# Tuning a nanobody against a ferritin-like protein

The target is a bacterial protein containing a ferritin-like diiron domain. The site is a stretch of helical surface where glutamates and aspartate lie among polar and hydrophobic side chains.

Target sequence: MDKEKVIECLNELLENELAGVVRYSHYAFMVFGHNRIPICSWLRSQAQESLTHANQIGEHITALGGHPSLKIGSLLESNKHKINDILKESLGHETHQVSVLHKLLKMVEGKSILLEEFAREMIVDEEMHIAEVEKMIKEPK

The binder is a 115-residue nanobody, which starts as: QLQLVESGGGLVQAGGSMRLSCAASRNIVDFIVGWHRQAPGKQRELVAKIRRDITIYADSVKGRFTISRDNTKNTVYLQMNSLKVEDTAVYYCAAREIGNAKDYWGQGTQVTVSS

Modelled complex:
């Protein structure tokens, strides 16, 4: 296992999860319209989930003797107010995170049971979250 | 605090069916709930997971097992059809509140599939 590359990948994941905290909090401010209340509640829950993931990733980094990044991942000032526009932006953010999680899994599978189980669990959680967002965006038939 | 109690396990012949229940001590609407299993000498593996109305299954059980929940009864079910000897394991219910890191586990129920 290349510990330095694993720490680098974990820091990318951390930076993206911290960006998720900021993004989802911001999205909750931007939602306008009659469905605002339930959607804001959902968005704030996503911010909390991102923070929980960030904390888990940060603990793995320090357990490996790495330094957790203070950087925030990509933020976007799109000025969107429609629920579906916000959800599509969220979907892009989450899809990128899953791709980085697969990169992590490839580095650690067969080499660290702890990190392999963590990566697999995170991928499942993120894929279920993506499927939920896709259903929210999808038009009724 | 959340308590999970599994039930419905036992002995079944290959090709048979069985339904597991996981009763929660309180409302689980905002929980991710899953079934895991551990066969002797193997690591615990995910069988099925439910988050609101999204479900996922391990490849080895897809098409044979169905996870569902009844939020009015605070209960999650695992319907297991076309059972195989390799499905023999202790089955554990696990739950985690969305946005929280703490996992809650039941004590498990034995499923034994005889040929």
């Amino acid at each position: 296992m290349d510990k330095e590359k694993v720490i680098e990948c974990l820091n990318e994941l951390l930076e993206n999860e911290l960006a998720g905290v900021v993004r989802y909090s911001h999205y909750a401010f931007m939602v306008f319209g009659h469905n605002r209340i339930p959607i804001c509640s959902w968005l704030r829950s996503q911010a909390q989930e991102s923070l929980t993931h960030a904390n888990q990733i940060g603990e793995h980094i320090t357990a490996l003797g790495g330094h957790p990044s203070l950087k925030i991942g990509s933020l976007l000032e799109s000025n969107k107010h429609k629920i579906n526009d916000i959800l599509k932006e969220s979907l892009g953010h989450e899809t990128h995170q899953v791709s980085v999680l697969h990169k992590l899994l490839k580095m650690v599978e067969g080499k660290s049971i702890l990190l392999e189980e963590f990566a697999r669990e995170m991928i499942v959680d993120e894929e279920m979250h993506i499927a939920e967002v896709e259903k929210m965006i999808k038009e009724p038939k | 605090q959340l308590q999970l109690v599994e039930s419905g396990g036992g002995l079944v012949q290959a090709g048979g069916s069985m339904r597991l229940s996981c009763a929660a001590s309180r409302n689980i609407v905002d929980f991710i709930v899953g079934w895991h299993r551990q066969a002797p000498g193997k690591q615990r593996e995910l069988v099925a997971k439910i988050r609101r109305d999204i479900t996922i299954y391990a490849d080895s059980v897809k098409g044979r097992f169905t996870i569902s929940r009844d939020n009015t009864k605070n209960t999650v079910y695992l319907q297991m059809n076309s059972l195989k000897v390799e499905d023999t394991a202790v089955y554990y219910c696990a739950a985690r509140e969305i946005g929280n890191a703490k996992d809650y586990w039941g004590q498990g129920t034995q499923v034994t599939v005889s040929s």

Residues are numbered sequentially along each chain, not by an antibody scheme. All structures and binding effects here are computed, with nothing measured. Each step makes one substitution in the baseline, the best design so far, within one of the nanobody's variable loops (CDR1, CDR2 and CDR3).

## 1. R52->Y

Does R52->Y in CDR2 help, hurt or make no difference?

Prediction: It hurts, badly.

The binder's R52 forms a salt bridge with target E132. Tyrosine replaces a flexible, positive side chain with a neutral ring, and the variant has no reliable modelled pose. Losing the charge pair is a plausible cause, and the baseline keeps arginine.

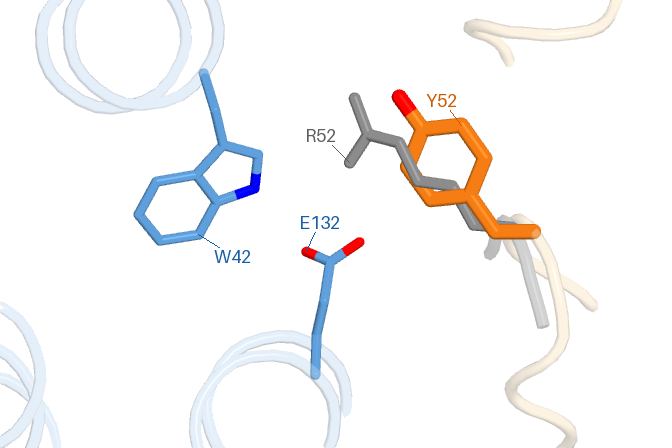
R52->Y laid onto the earlier design's pose, with the old side chain gray, the new one orange, and target W42 and E132 blue. In every panel, a dashed line is a polar contact in that particular model; the discussion ignores those that don't recur across predictions.

## 2. I54->R

With I54->R in CDR2, does the binder become less sticky toward the target?

Prediction: Yes, far less sticky.

The binder's I54 rests against target M128, A131, E132 and K135. With arginine, no convincing bound arrangement emerges. A compact hydrophobic group probably suits this patch better than a long, charged one, especially beside the target's positive K135. Isoleucine stays.

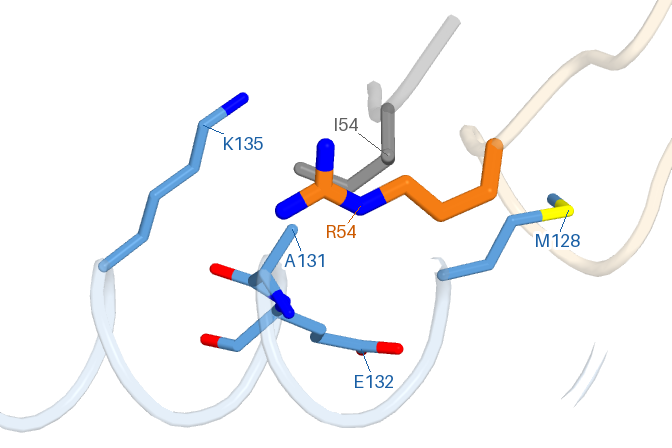
I54->R with target M128, A131, E132 and K135.

## 3. R51->K

Which direction does binding move with R51->K in CDR2?

Prediction: Upward.

The binder's R51 hydrogen-bonds to target Q46, forms salt bridges with E49 and E132, and lies against M128 and H129. Lysine keeps only the bridge to E49. Elsewhere, binder I98 settles against target E49, while binder D53 loses its bridge to target K135.

These contacts do not readily explain the gain, though a slimmer positive side chain may be easier to accommodate. K51 joins the baseline.

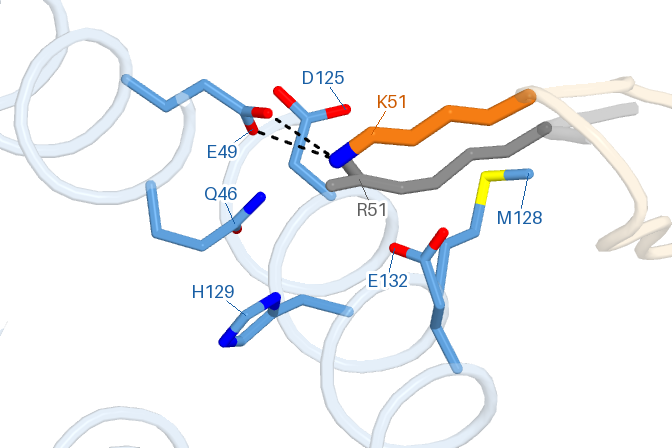
R51->K with target Q46, E49, D125, M128, H129 and E132.

## 4. R52->G

How does R52->G affect the thermodynamic favorability of binding?

Prediction: It goes down sharply.

In this baseline, the binder's R52 both leans on target E132 and pairs with its charge. Glycine can do neither, and it may also loosen CDR2. The variant cannot be placed on the target with confidence and is set aside.

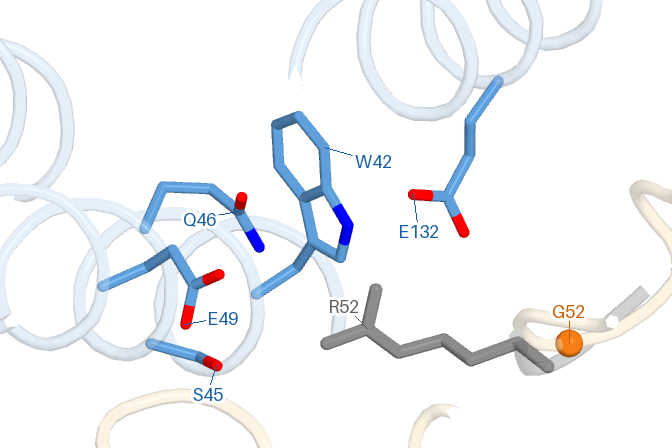
R52->G with target W42, S45, Q46, E49 and E132.

## 5. N100->H

How does N100->H in CDR3 rate: helpful, harmful or neutral?

Prediction: Roughly neutral.

The binder's N100 only grazes target T52, and histidine does the same. Neither side chain seems engaged enough for the swap to matter, so the baseline keeps asparagine.

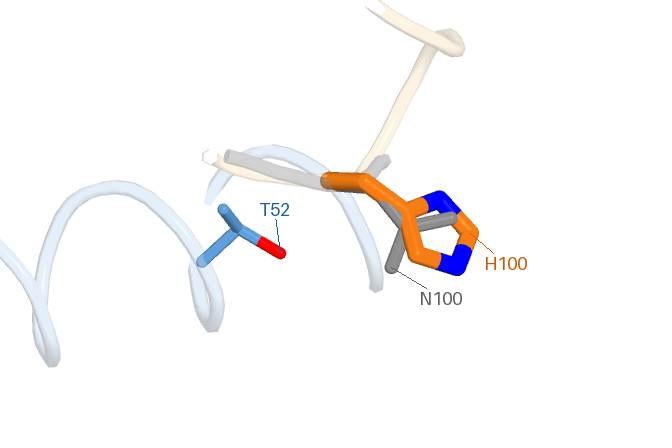
N100->H with target T52.

## 6. R96->Y

Does R96->Y in CDR3 make the binder less sticky?

Prediction: Yes, much less sticky.

The binder's R96 forms salt bridges with target E121 and D125. Arginine's broad, positive tip is well suited to engaging neighboring carboxylates, and tyrosine has no charge to offer them. That probably explains why the variant finds no dependable pose. R96 is retained.

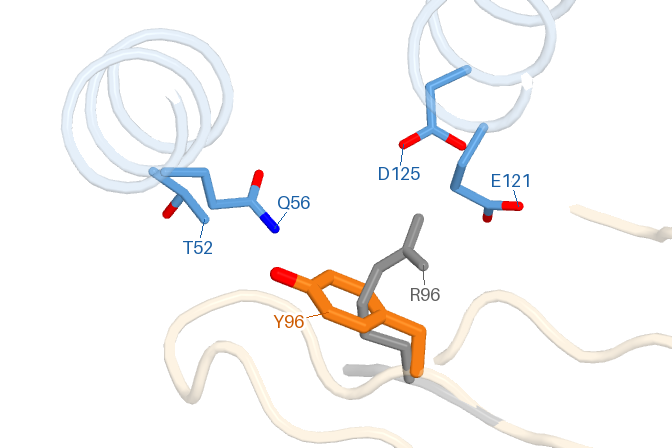
R96->Y laid onto the earlier design's pose, with target T52, Q56, E121 and D125.

## 7. R52->D

Which way does binding move with R52->D?

Prediction: Steeply downward.

Where the binder's R52 pairs with target E132, aspartate would bring a short, negative side chain toward an acidic surface. Attraction likely turns to repulsion, and no trustworthy pose results. The baseline is unchanged.

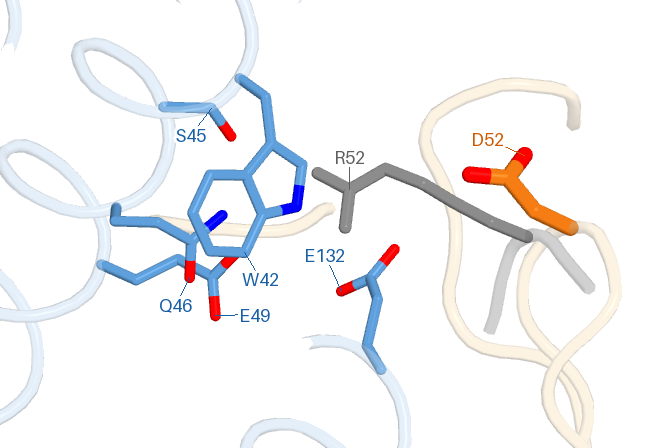
R52->D laid onto the earlier design's pose, with target W42, S45, Q46, E49 and E132.

## 8. K51->N

What does K51->N in CDR2 do to the favorability of binding?

Prediction: It falls a long way.

The binder's K51 forms a salt bridge with target E49. Asparagine is shorter and neutral, and it leaves the binder's placement uncertain. Since arginine and lysine both support a modelled complex, positive charge, reach or both seem to matter here. Lysine stays.

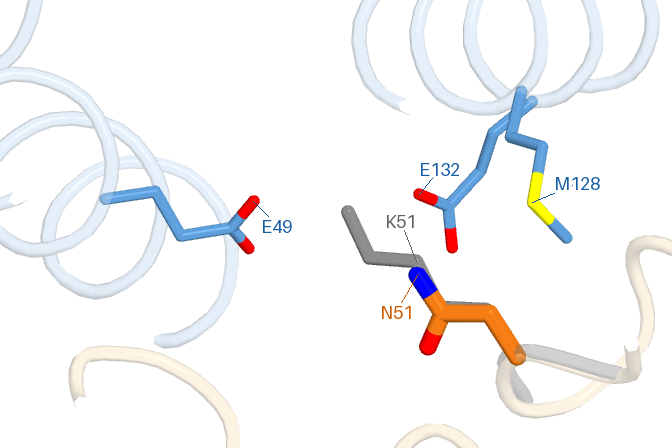
K51->N laid onto the earlier design's pose, with target E49, M128 and E132.

## 9. R52->S

Does R52->S help, hurt or leave binding alone?

Prediction: It hurts.

Serine only brushes target E132, which the binder's R52 holds in a salt bridge. Other charges rearrange: binder K51 switches from target E49 to E132, binder R96 picks up E49, and binder D53 leaves its like-charge neighbor E132 to pair with target K135. Binder A101 also loses contact with target Q56.

This reshuffling may be why serine costs less than tyrosine, glycine or aspartate, but the baseline still keeps arginine.

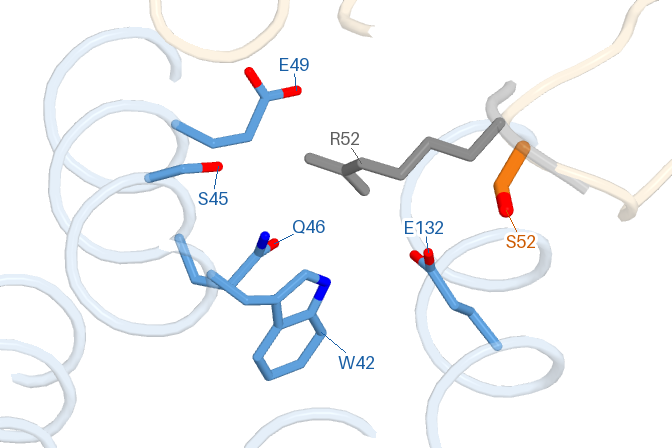
R52->S with target W42, S45, Q46, E49 and E132.

## 10. G99->Q

With G99->Q in CDR3, is the binder less sticky toward the target?

Prediction: Yes, by a wide margin.

The binder's G99 makes a backbone hydrogen bond to target T52. Glutamine preserves it, adds a hydrogen bond to target S45 and rests against Q48, so the contacts alone do not account for the drop. The loop may need glycine's small size or backbone freedom. G99 remains.

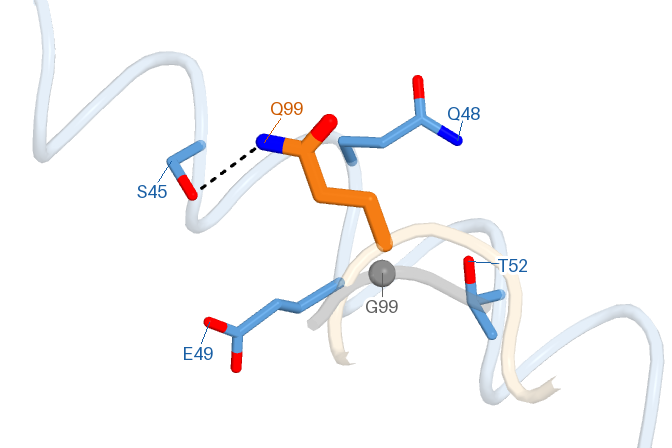
G99->Q with target S45, Q48, E49 and T52.

## 11. D103->K

In which direction does D103->K in CDR3 shift binding?

Prediction: Strongly upward.

The binder's D103 has no consistent target contact in the baseline, and in the starting design it sits near the similarly negative target E121. Lysine reverses the charge and forms a salt bridge with E121. Meanwhile, binder K51 trades target E49 for E132, binder R96 gains a bridge to E49, and binder D53 pairs with target K135.

Matching the charge of E121 is the likeliest source of the gain, perhaps aided by the rearranged network. K103 enters the baseline alongside K51.

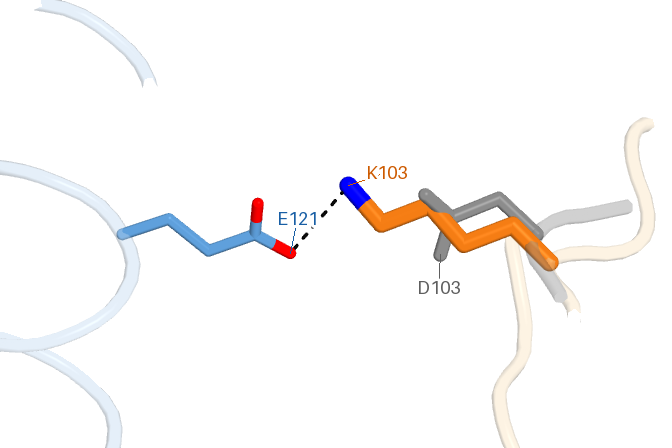
D103->K with target E121.

## 12. I32->R

How is the favorability of binding affected by I32->R in CDR1?

Prediction: It is essentially unaffected.

The binder's I32 makes only glancing contact with target E49. Arginine forms salt bridges with target E49 and D125 and lies against the latter. Binder R96 gains a bridge to target E121, while binder R52 loses a hydrogen bond to target S45.

Target E49 and D125 already have positive partners, so another may barely repay the cost of shedding its water. The baseline keeps I32.

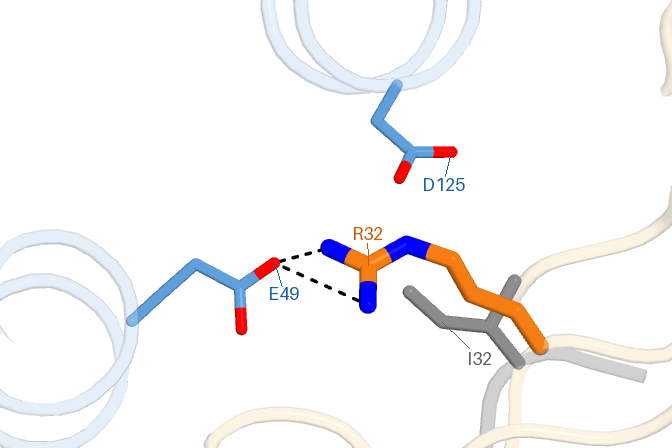
I32->R with target E49 and D125.

## 13. I54->M

Is I54->M in CDR2 helpful, harmful or neutral?

Prediction: Harmful.

Methionine retains isoleucine's contacts with target A131, E132 and K135 but misses M128. The salt bridges from binder K51 to target E132 and from binder D53 to target K135 also disappear. Hydrophobicity alone appears insufficient, and isoleucine's branched shape may fit better than a flexible chain. I54 stays.

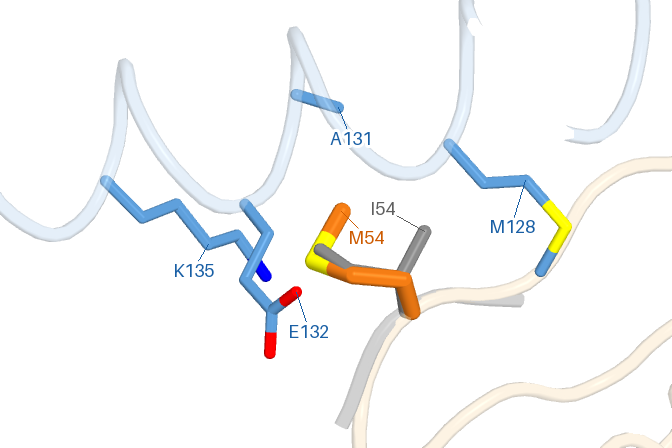
I54->M with target M128, A131, E132 and K135.

## 14. I56->Y

Does the binder become less sticky with I56->Y in CDR2?

Prediction: No, it becomes stickier.

Both side chains sit against target V124 and M128, but tyrosine's broad ring may cover this hydrophobic patch more fully. Binder Q43, in the framework, also comes to rest on target I113. The predicted gain comes despite lost bridges from binder K51 to target E132 and from binder D53 to target K135, suggesting that those pairs are dispensable. Y56 is carried forward.

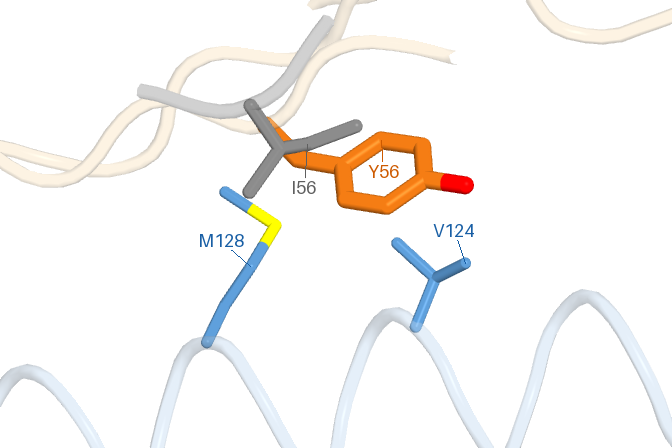
I56->Y with target V124 and M128.

## 15. G99->L

Which direction does binding take with G99->L in CDR3?

Prediction: Downward.

The binder's G99 now makes backbone hydrogen bonds to target E49 and T52. Leucine keeps the bond to T52 and touches target Q48, but gives up the bond to E49. Binder K51 and R96 gain bridges to target E49 and E121, respectively. However, binder Q43 leaves target I113, and binder R52 loses its hydrogen bond to target S45 and its close fit against E132.

As with glutamine, a larger residue may disturb how the loop sits. The baseline keeps glycine.

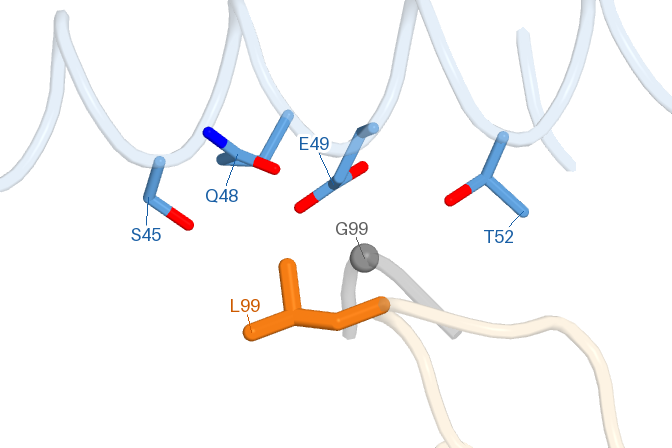
G99->L with target S45, Q48, E49 and T52.

## What this target wants from a binder

The best design combines R51->K, D103->K and I56->Y. It is predicted to bind far better than the start, and its interface is modelled with confidence.

Final sequence: QLQLVESGGGLVQAGGSMRLSCAASRNIVDFIVGWHRQAPGKQRELVAKIKRDITYYADSVKGRFTISRDNTKNTVYLQMNSLKVEDTAVYYCAAREIGNAKKYWGQGTQVTVSS

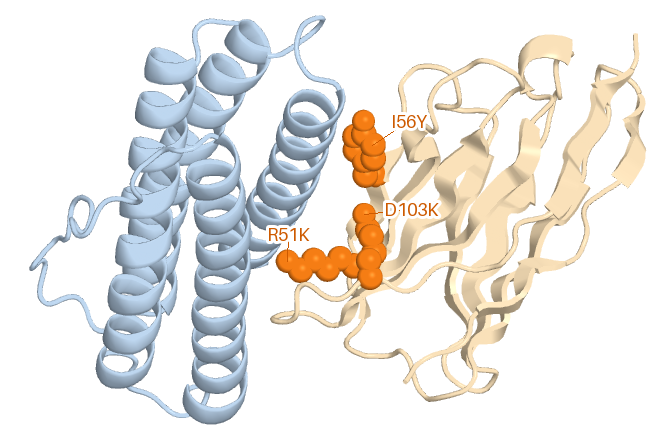
The whole final complex, with the target pale blue, the binder pale orange, and the substituted side chains K51, Y56 and K103 as orange spheres.

The predictions favor long, positive side chains facing the target's acidic residues. In the final design, binder R52 pairs with target E132, R96 with E49 and D125, K49 with D125, and K103 with E121. At binder position 51, lysine is favored over arginine and strongly over asparagine, although it has no steady contact in the final model.

They also favor well-fitted cover for target V124, M128 and A131, using a branched isoleucine at binder position 54 and an aromatic tyrosine at 56, with framework L46 also against V124. In CDR3, glycine is preferred at position 99, where the backbone bonds to target E49 and T52.

The changes to avoid, by these predictions, are removing positive charge at binder positions 51, 52 or 96, placing arginine or methionine at 54, and adding bulk at 99. New contacts alone are a poor guide: glutamine at 99 and arginine at 32 both add them, and neither improves predicted binding.